Fitting a nanobody to a Chloroflexota response regulator

A protein surface that mixes oily side chains with amides and charges poses a chemical problem: a binder must cover the oily parts while replacing the hydrogen bonds that buried polar groups lose to water. Such a site lies on the helices and loops of our target, a response regulator transcription factor from a Chloroflexota bacterium. All structures and binding changes here are computed predictions, not observations.

Target sequence: MVSFLQNWIGRSRSLALDTLTDREKQILILVAQGLSNTEIAKYLVISEKTVRNHITHILAKLGLSTRAELIATAWRNGWLTNL

Starting nanobody: EVQLVESGGGLVQPGGSLRLSCAASGRTSSVKSMAWFRQAPGQEREFVAGILLSFSATLYADSVRGRFTNSRDNSKNTLYLQMNSLRAEDTAVYYCAASRSGRVRRLVKAGGADYWGQGTLVTVSS

In silico complex, binder last:
């Protein structure tokens, strides 16, 4: 019973990441590491507006409303386990 | 253990291009990030460019923004640094570094590296 639910939940988490583009995944892992939009823009060599736009799209795709929810979700789902 | 061997350094005129290579061998599966650092005489070693191997996120120091490109061969343990529009201030010994951590704040610091190559000299002079 519990194993079945855990497998289903794990599969859903993996599928959620699949809705993101490669660039969105890159921005997600930087956000989850606590980098500011200014730092992300600097290192990825893109504008802060572009970073904000990507974060908005990530939030929409994942059904989340805030940066804090995004960070919490990434850590809870283990998307950063290999860092 | 992980061994890193840089190549591709040399003498080039301002405005020229060079491509550096870093071949990694050994127990490379533990490596989560790789970076290029450089050191000019009398200067501290500084971060130039890096890659988080997860999701292939490439990061650059502000001083090389738009001129240098990090890339990896999909099937090889080789990191490349394409350096375009070279300037005299790019003159330095360039080092390849690797880390068992995917943390950006470790990646951008020399102290965050677990493995180092021996370096390759780049001289930009007319």
């Amino acid at each position: 019973m519990v194993s079945f639910l855990q497998n289903w939940i794990g599969r859903s988490r993996s599928l959620a990441l699949d809705t993101l583009t490669d660039r969105e995944k890159q921005i997600l892992i930087l956000v989850a590491q606590g980098l500011s939009n200014t730092e992300i823009a600097k290192y990825l060599v893109i504008s802060e507006k572009t970073v904000r736009n990507h974060i908005t799209h990530i939030l929409a795709k994942l059904g989340l409303s805030t940066r804090a929810e995004l960070i919490a979700t990434a850590w809870r789902n283990g998307w950063l386990t290999n860092l | 253990e992980v061994q890193l061997v840089e190549s591709g350094g040399g003498l080039v005129q301002p405005g020229g291009s060079l491509r550096l290579s870093c071949a990694a061998s050994g127990r490379t599966s533990s490596v989560k990030s790789m970076a290029w650092f450089r050191q000019a005489p009398g200067q501290e070693r500084e971060f130039v460019a890096g890659i988080l191997l997860s999701f292939s996120a490439t990061l650059y120091a502000d001083s090389v923004r738009g001129r240098f490109t990090n890339s990896r061969d999909n099937s090889k343990n080789t990191l490349y640094l394409q350096m375009n529009s070279l300037r005299a201030e790019d003159t330095a010994v360039y080092y390849c570094a690797a880390s068992r951590s995917g943390r950006v704040r470790r990646l951008v610091k020399a102290g965050g590296a677990d493995y180092w190559g021996q370096g390759t000299l780049v001289t930009v002079s007319s």

Numbering is sequential along each chain, with no antibody scheme. Each step edits the working design, the best nanobody so far, and is compared with it.

Q: Binder Ser54 in CDR2 grazes target Leu83, and Arg103 in CDR3 grazes target Gln33 and Trp75. Which way does predicted binding move with S54R+R103Y?

A: Upward, and this becomes the working design. Arg54 lies against target Ile29 and hydrogen-bonds to the Trp79 backbone, while Tyr103 settles onto target Gln33, Trp75 and Leu83. Both edits turn glancing contacts into fuller ones, so either may help.

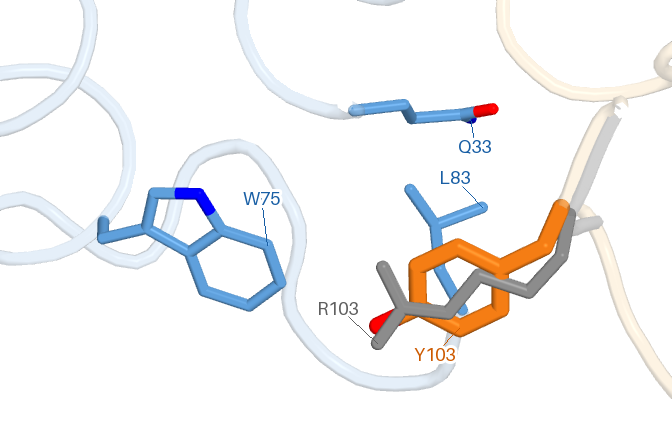
R103Y beside target Gln33, Trp75 and Leu83, with the old side chain gray, the new one orange and target residues blue. Dashes in these pictures mark polar contacts in a single prediction; a bond that most other predictions lack is treated as absent in the text.

Q: Binder Leu52 in CDR2 brushes target Leu30 and Gln33. Arg105 in CDR3 forms a salt bridge with target Glu39 and hydrogen-bonds to the Gln33 and Gly34 backbone. Is L52T+R105Y a better, worse or equivalent binder?

A: Far worse, by prediction. The variant cannot be placed reliably, so its contacts are unknown. Losing the charge pair is one plausible cause.

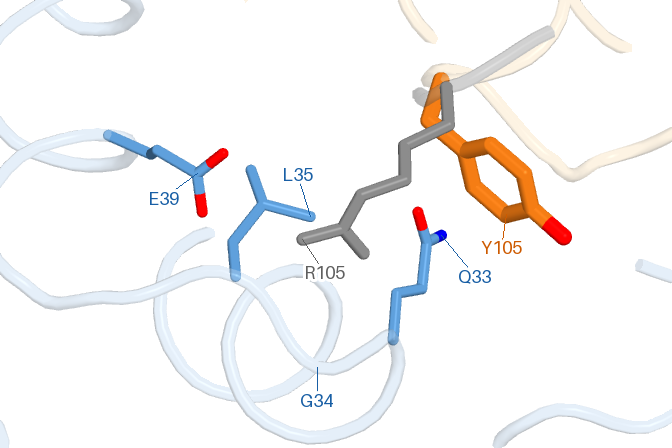
R105Y, overlaid on the earlier pose, near target Gln33, Gly34, Leu35 and Glu39.

Q: Binder Leu59 in CDR2 rests on target Tyr43, and Arg105 pairs with target Glu39. Is L59F+R105I likely to make the binder stickier?

A: No, likely much less sticky. Again no dependable binding geometry emerges. Isoleucine cannot replace arginine's polar bonds, though the bulkier Phe59 may contribute too.

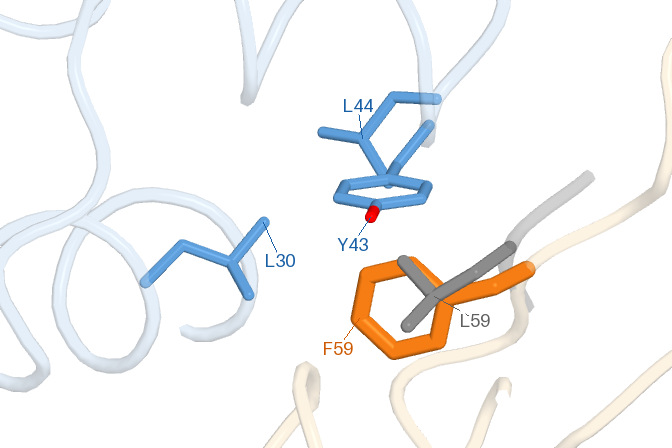
L59F near target Leu30, Tyr43 and Leu44.

Q: Binder Arg54 touches target Ile29 and the Trp79 backbone. Its neighbor Phe55 covers target Lys25 and Ile29, with a backbone hydrogen bond to Gln26. Any binding penalty from R54L+F55Y?

A: None; a bonus is predicted, and both edits carry forward. Leu54 meets target Ile29, Asn82 and Leu83. Tyr55 keeps the old ring's contacts and takes over the bond to the target Trp79 backbone, so the pair seems to add oily contact without sacrificing polar bonding.

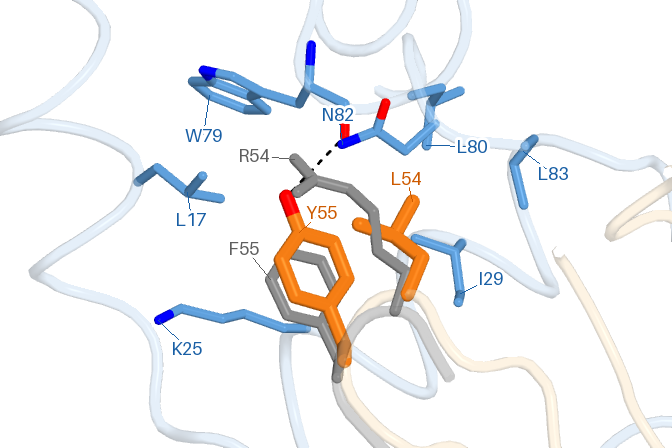
R54L+F55Y among target Lys25, Ile29, Trp79, Asn82 and Leu83.

Q: Binder Lys32 in CDR1 leans on target Asn82, and Tyr103 on target Gln33, Trp75 and Leu83. How would binding shift with K32E+Y103L?

A: It would likely weaken. Glu32 gains a hydrogen bond to target Asn82, but Leu103 misses Trp75, and binder Leu54 leaves Asn82 and Leu83. The lost packing probably outweighs the new bond.

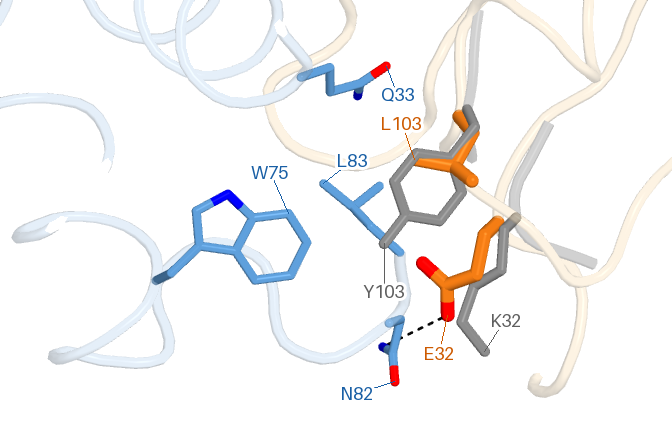
K32E+Y103L with target Gln33, Trp75, Asn82 and Leu83.

Q: Binder Tyr55 contacts target Lys25, Gln26, Ile29 and Trp79, while Ala57 in CDR2 touches target Gln26. Does Y55W+A57M bind more tightly than the working design?

A: No, less tightly in the model. Met57 extends to target Ile29, Leu30 and Leu44, but Trp55 retains only Ile29, and binder Ser56 loses its backbone bond to target Gln26. The larger ring may unsettle the loop.

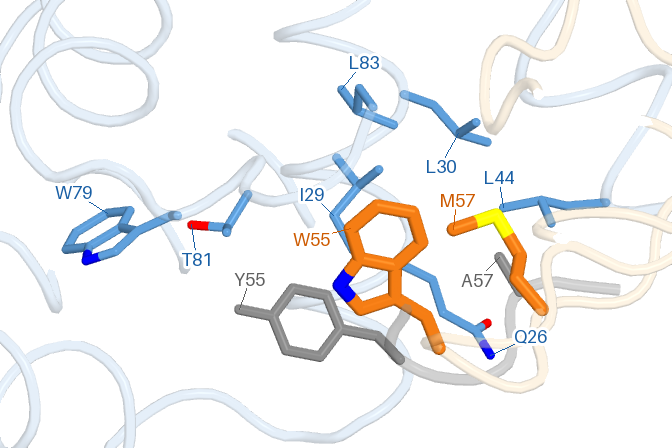
Y55W+A57M near target Gln26, Ile29, Leu30, Leu44 and Trp79.

Q: Binder Ala57 touches target Gln26, and Thr58 beside it skims target Tyr43 and Leu44. In which direction does A57I+T58V move binding?

A: Predicted binding improves, giving a new working design. Ile57 adds target Ile29 and Leu30, while Val58 still only skims. Filling that oily space is the likelier explanation, although the edits are not separated. Binder Arg105 gives up its bond to the target Gln33 backbone.

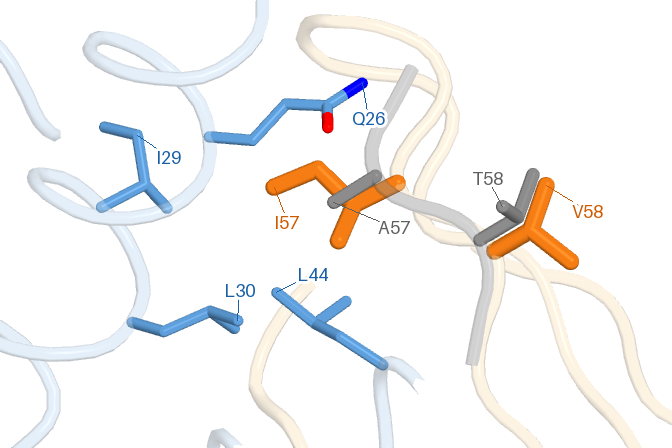
A57I+T58V against target Gln26, Ile29, Leu30 and Leu44.

Q: Binder Lys32 now just brushes target Asn82, and Tyr55 contacts target Lys25, Gln26 and Ile29. How does K32D+Y55H rate: better, worse or equivalent?

A: A far worse binder is predicted. Asp32 has no lasting contact, His55 trades target Lys25 for Leu83, and binder Leu54 slips off Ile29 and Leu83. A smaller, more polar ring may support this loop poorly.

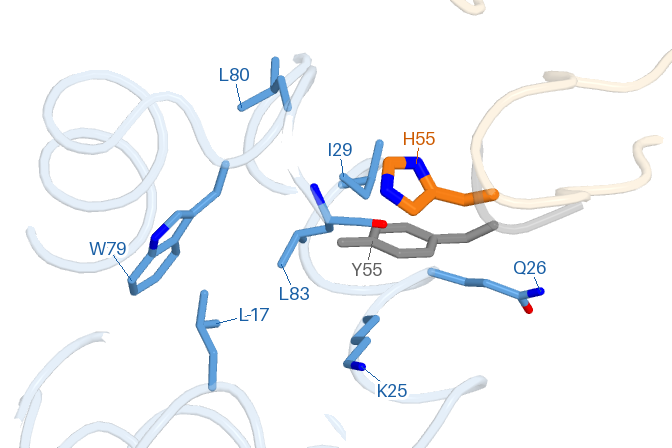
Y55H near target Lys25, Gln26, Ile29 and Leu83.

Q: Binder Gly102 in CDR3 bonds through its backbone to target Gln33, and Tyr103 covers target Gln33, Trp75 and Leu83. Should G102K+Y103K be stickier?

A: No, it is expected to be far less sticky. Lys102 keeps the backbone bond and both lysines touch target Leu83, but position 103 loses Gln33 and Trp75, and binder Val104 leaves target Tyr43. A flexible, charged chain seems a poor substitute for a flat ring.

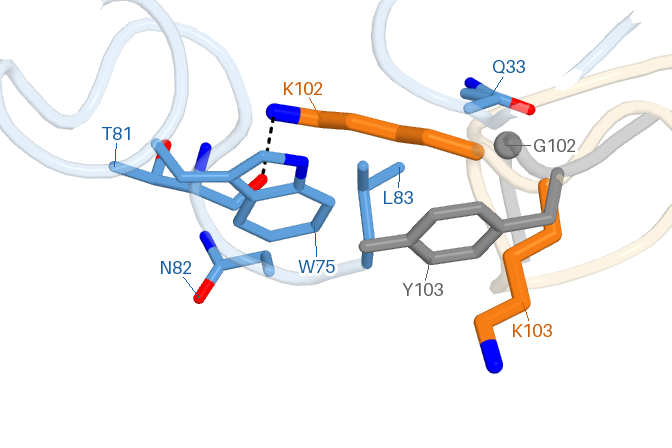
G102K+Y103K near target Gln33, Trp75 and Leu83.

Q: Binder Gly102 bonds to target Gln33, and Arg105 to target Glu39 and the Gly34 backbone. Is there a penalty for G102S+R105Y?

A: Yes, a predicted penalty. Ser102 keeps its backbone bond and touches target Leu83, while binder Tyr103 loses Trp75 and Leu83. Tyr105 lies on target Leu35 and hydrogen-bonds to Glu39, but this neutral bond probably cannot match the salt bridge.

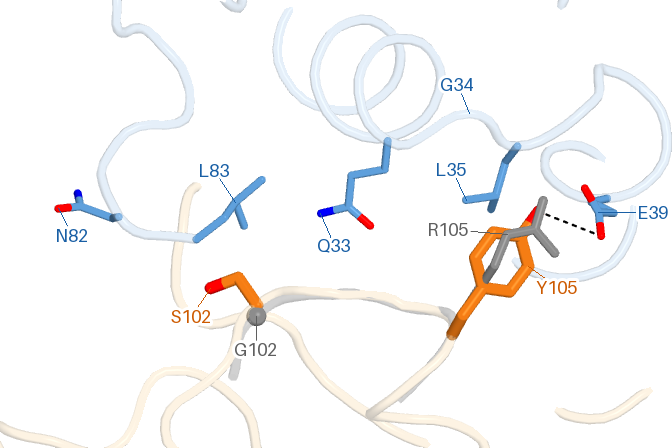
G102S+R105Y with target Gln33, Gly34, Leu35, Glu39 and Leu83.

Q: Binder Leu54 sits on target Ile29 and Leu83, and Tyr55 on target Lys25 and Ile29. What would L54N+Y55H do to binding?

A: It would likely weaken it. Asn54 hydrogen-bonds to the target Leu83 backbone but abandons Ile29, and His55 again misses Lys25. Polar replacements appear to cover this oily patch less well.

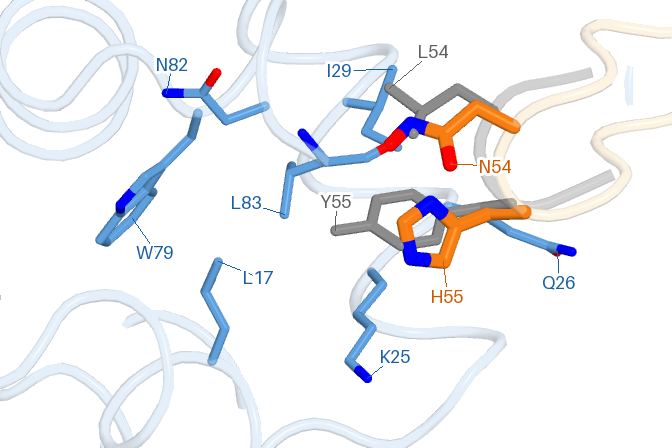
L54N+Y55H near target Lys25, Ile29 and Leu83.

Q: Binder Leu52 grazes target Leu30 and Gln33, and Leu59 rests on target Tyr43. Does L52Q+L59E grip more tightly?

A: No, far less tightly by prediction, with no trustworthy placement to inspect. Burying an amide or a charge where leucine sat could be costly.

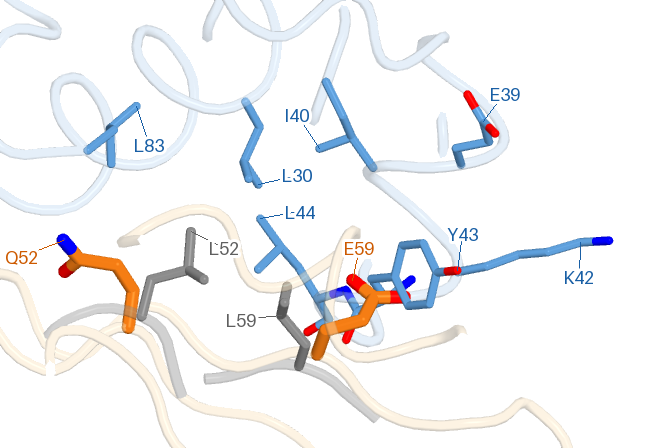
L52Q+L59E, overlaid on the earlier pose, near target Leu30, Tyr43 and Leu44.

Q: Binder Leu59 meets target Tyr43, and Gly102 bonds to target Gln33. Does L59F+G102S send binding up or down?

A: Down, in the model. Both new residues keep those contacts, but binder framework residue Phe47 loses target Tyr43. Phe59 may crowd it out, though Ser102 cannot be cleared of blame.

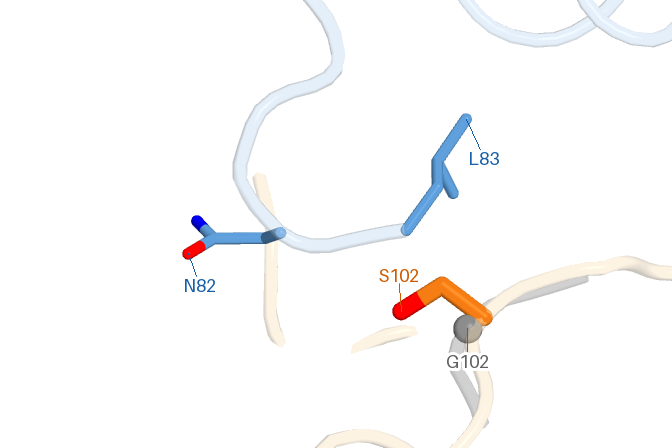
G102S near target Asn82 and Leu83.

Q: Binder Ile57 contacts target Gln26, Ile29 and Leu30, and Arg105 holds target Gly34 and Glu39. Is I57L+R105I better, worse or equivalent?

A: Far worse, as computed. Leu57 keeps the same partners, whereas Ile105 finds no stable one. That points toward the loss of arginine's charge and hydrogen bonding.

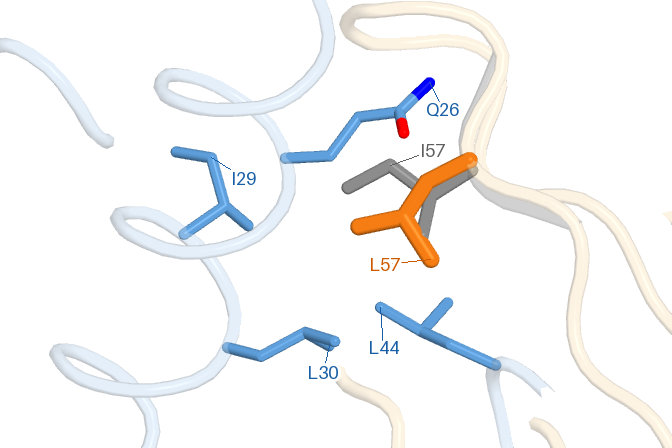
I57L against target Gln26, Ile29, Leu30 and Leu44.

Q: Binder Tyr55 contacts target Lys25, Gln26 and Ile29, and Tyr103 target Gln33, Trp75 and Leu83. Is Y55I+Y103Q likely to be stickier?

A: No, likely much less sticky. Ile55 touches target Trp8 and Ile29 but loses Lys25 and Gln26, and Gln103 keeps only target Gln33. Neither seems to replace a ring's broad face.

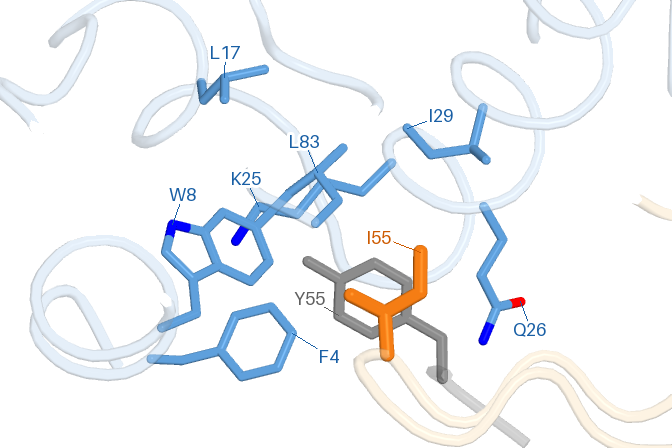
Y55I near target Trp8, Lys25, Gln26 and Ile29.

Q: Binder Gly102 bonds to target Gln33, which Tyr103 covers along with Trp75 and Leu83. Does G102K+Y103R cost anything?

A: Yes, a penalty is predicted. Lys102 adds a hydrogen bond to the target Thr81 backbone, but Arg103 touches only Leu83. Like the other replacements for Tyr103, it leaves target Trp75 uncovered, which probably matters.

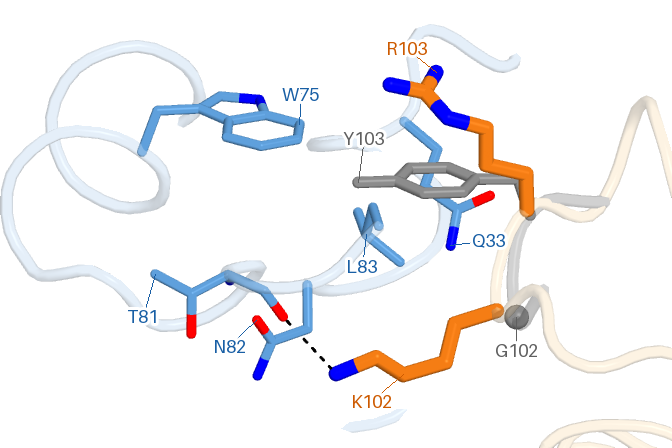
G102K+Y103R near target Gln33, Trp75, Thr81 and Leu83.

Q: Binder Leu52 brushes target Leu30 and Gln33, and Arg105 holds target Gly34 and Glu39. How would binding respond to L52N+R105S?

A: It would likely weaken greatly. Asn52 only grazes target Gln33, Ser105 makes no persistent contact, and binder Leu54 leaves target Ile29 and Leu83. Serine is probably too short to reach target Glu39, and Leu52 may help shape CDR2.

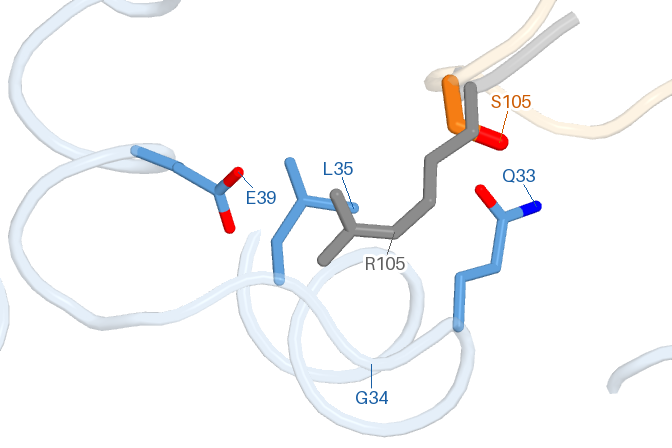
R105S near target Gln33, Gly34, Leu35 and Glu39.

The best design overall is the one from step 7, carrying S54L+F55Y+A57I+T58V+R103Y. It is predicted to bind far better than the start, with a confidently modelled interface.

Final nanobody: EVQLVESGGGLVQPGGSLRLSCAASGRTSSVKSMAWFRQAPGQEREFVAGILLLYSIVLYADSVRGRFTNSRDNSKNTLYLQMNSLRAEDTAVYYCAASRSGYVRRLVKAGGADYWGQGTLVTVSS

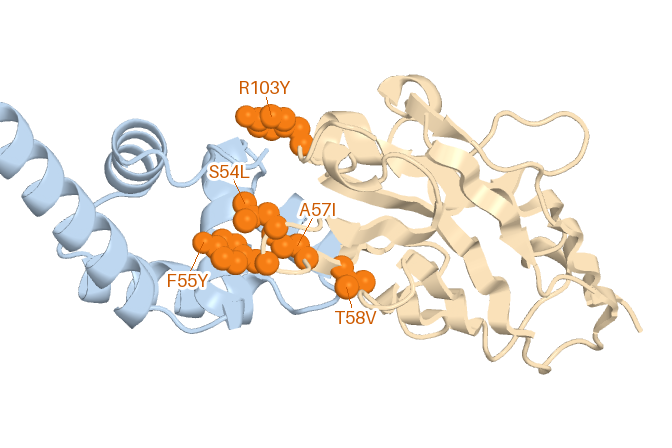
The final complex, with the target pale blue, the binder pale orange and side chains that differ from the start as orange spheres.

What does this target want? Since edits come in pairs, individual roles remain inferences. The predictions favor nonpolar cover around target Ile29, Leu30 and Leu83, supplied by binder Leu54 and Ile57, with Tyr55 spanning target Lys25 and Ile29. In CDR3 they favor an aromatic ring at 103 against target Trp75 and a long positive side chain, Arg105, reaching target Glu39. Binder Phe47, Leu59, Val104 and Val108 surround target Tyr43, while backbone bonds tie binder Tyr55 and Ser56 to target Gln26, Gly102 and Val104 to target Gln33, and Tyr60 to target Tyr43.

The predictions argue against removing binder Arg105, replacing either added tyrosine, giving position 102 a side chain, making Leu52 or Leu54 polar, or putting a ring or charge at 59. They also warn against buying a new hydrogen bond with lost packing.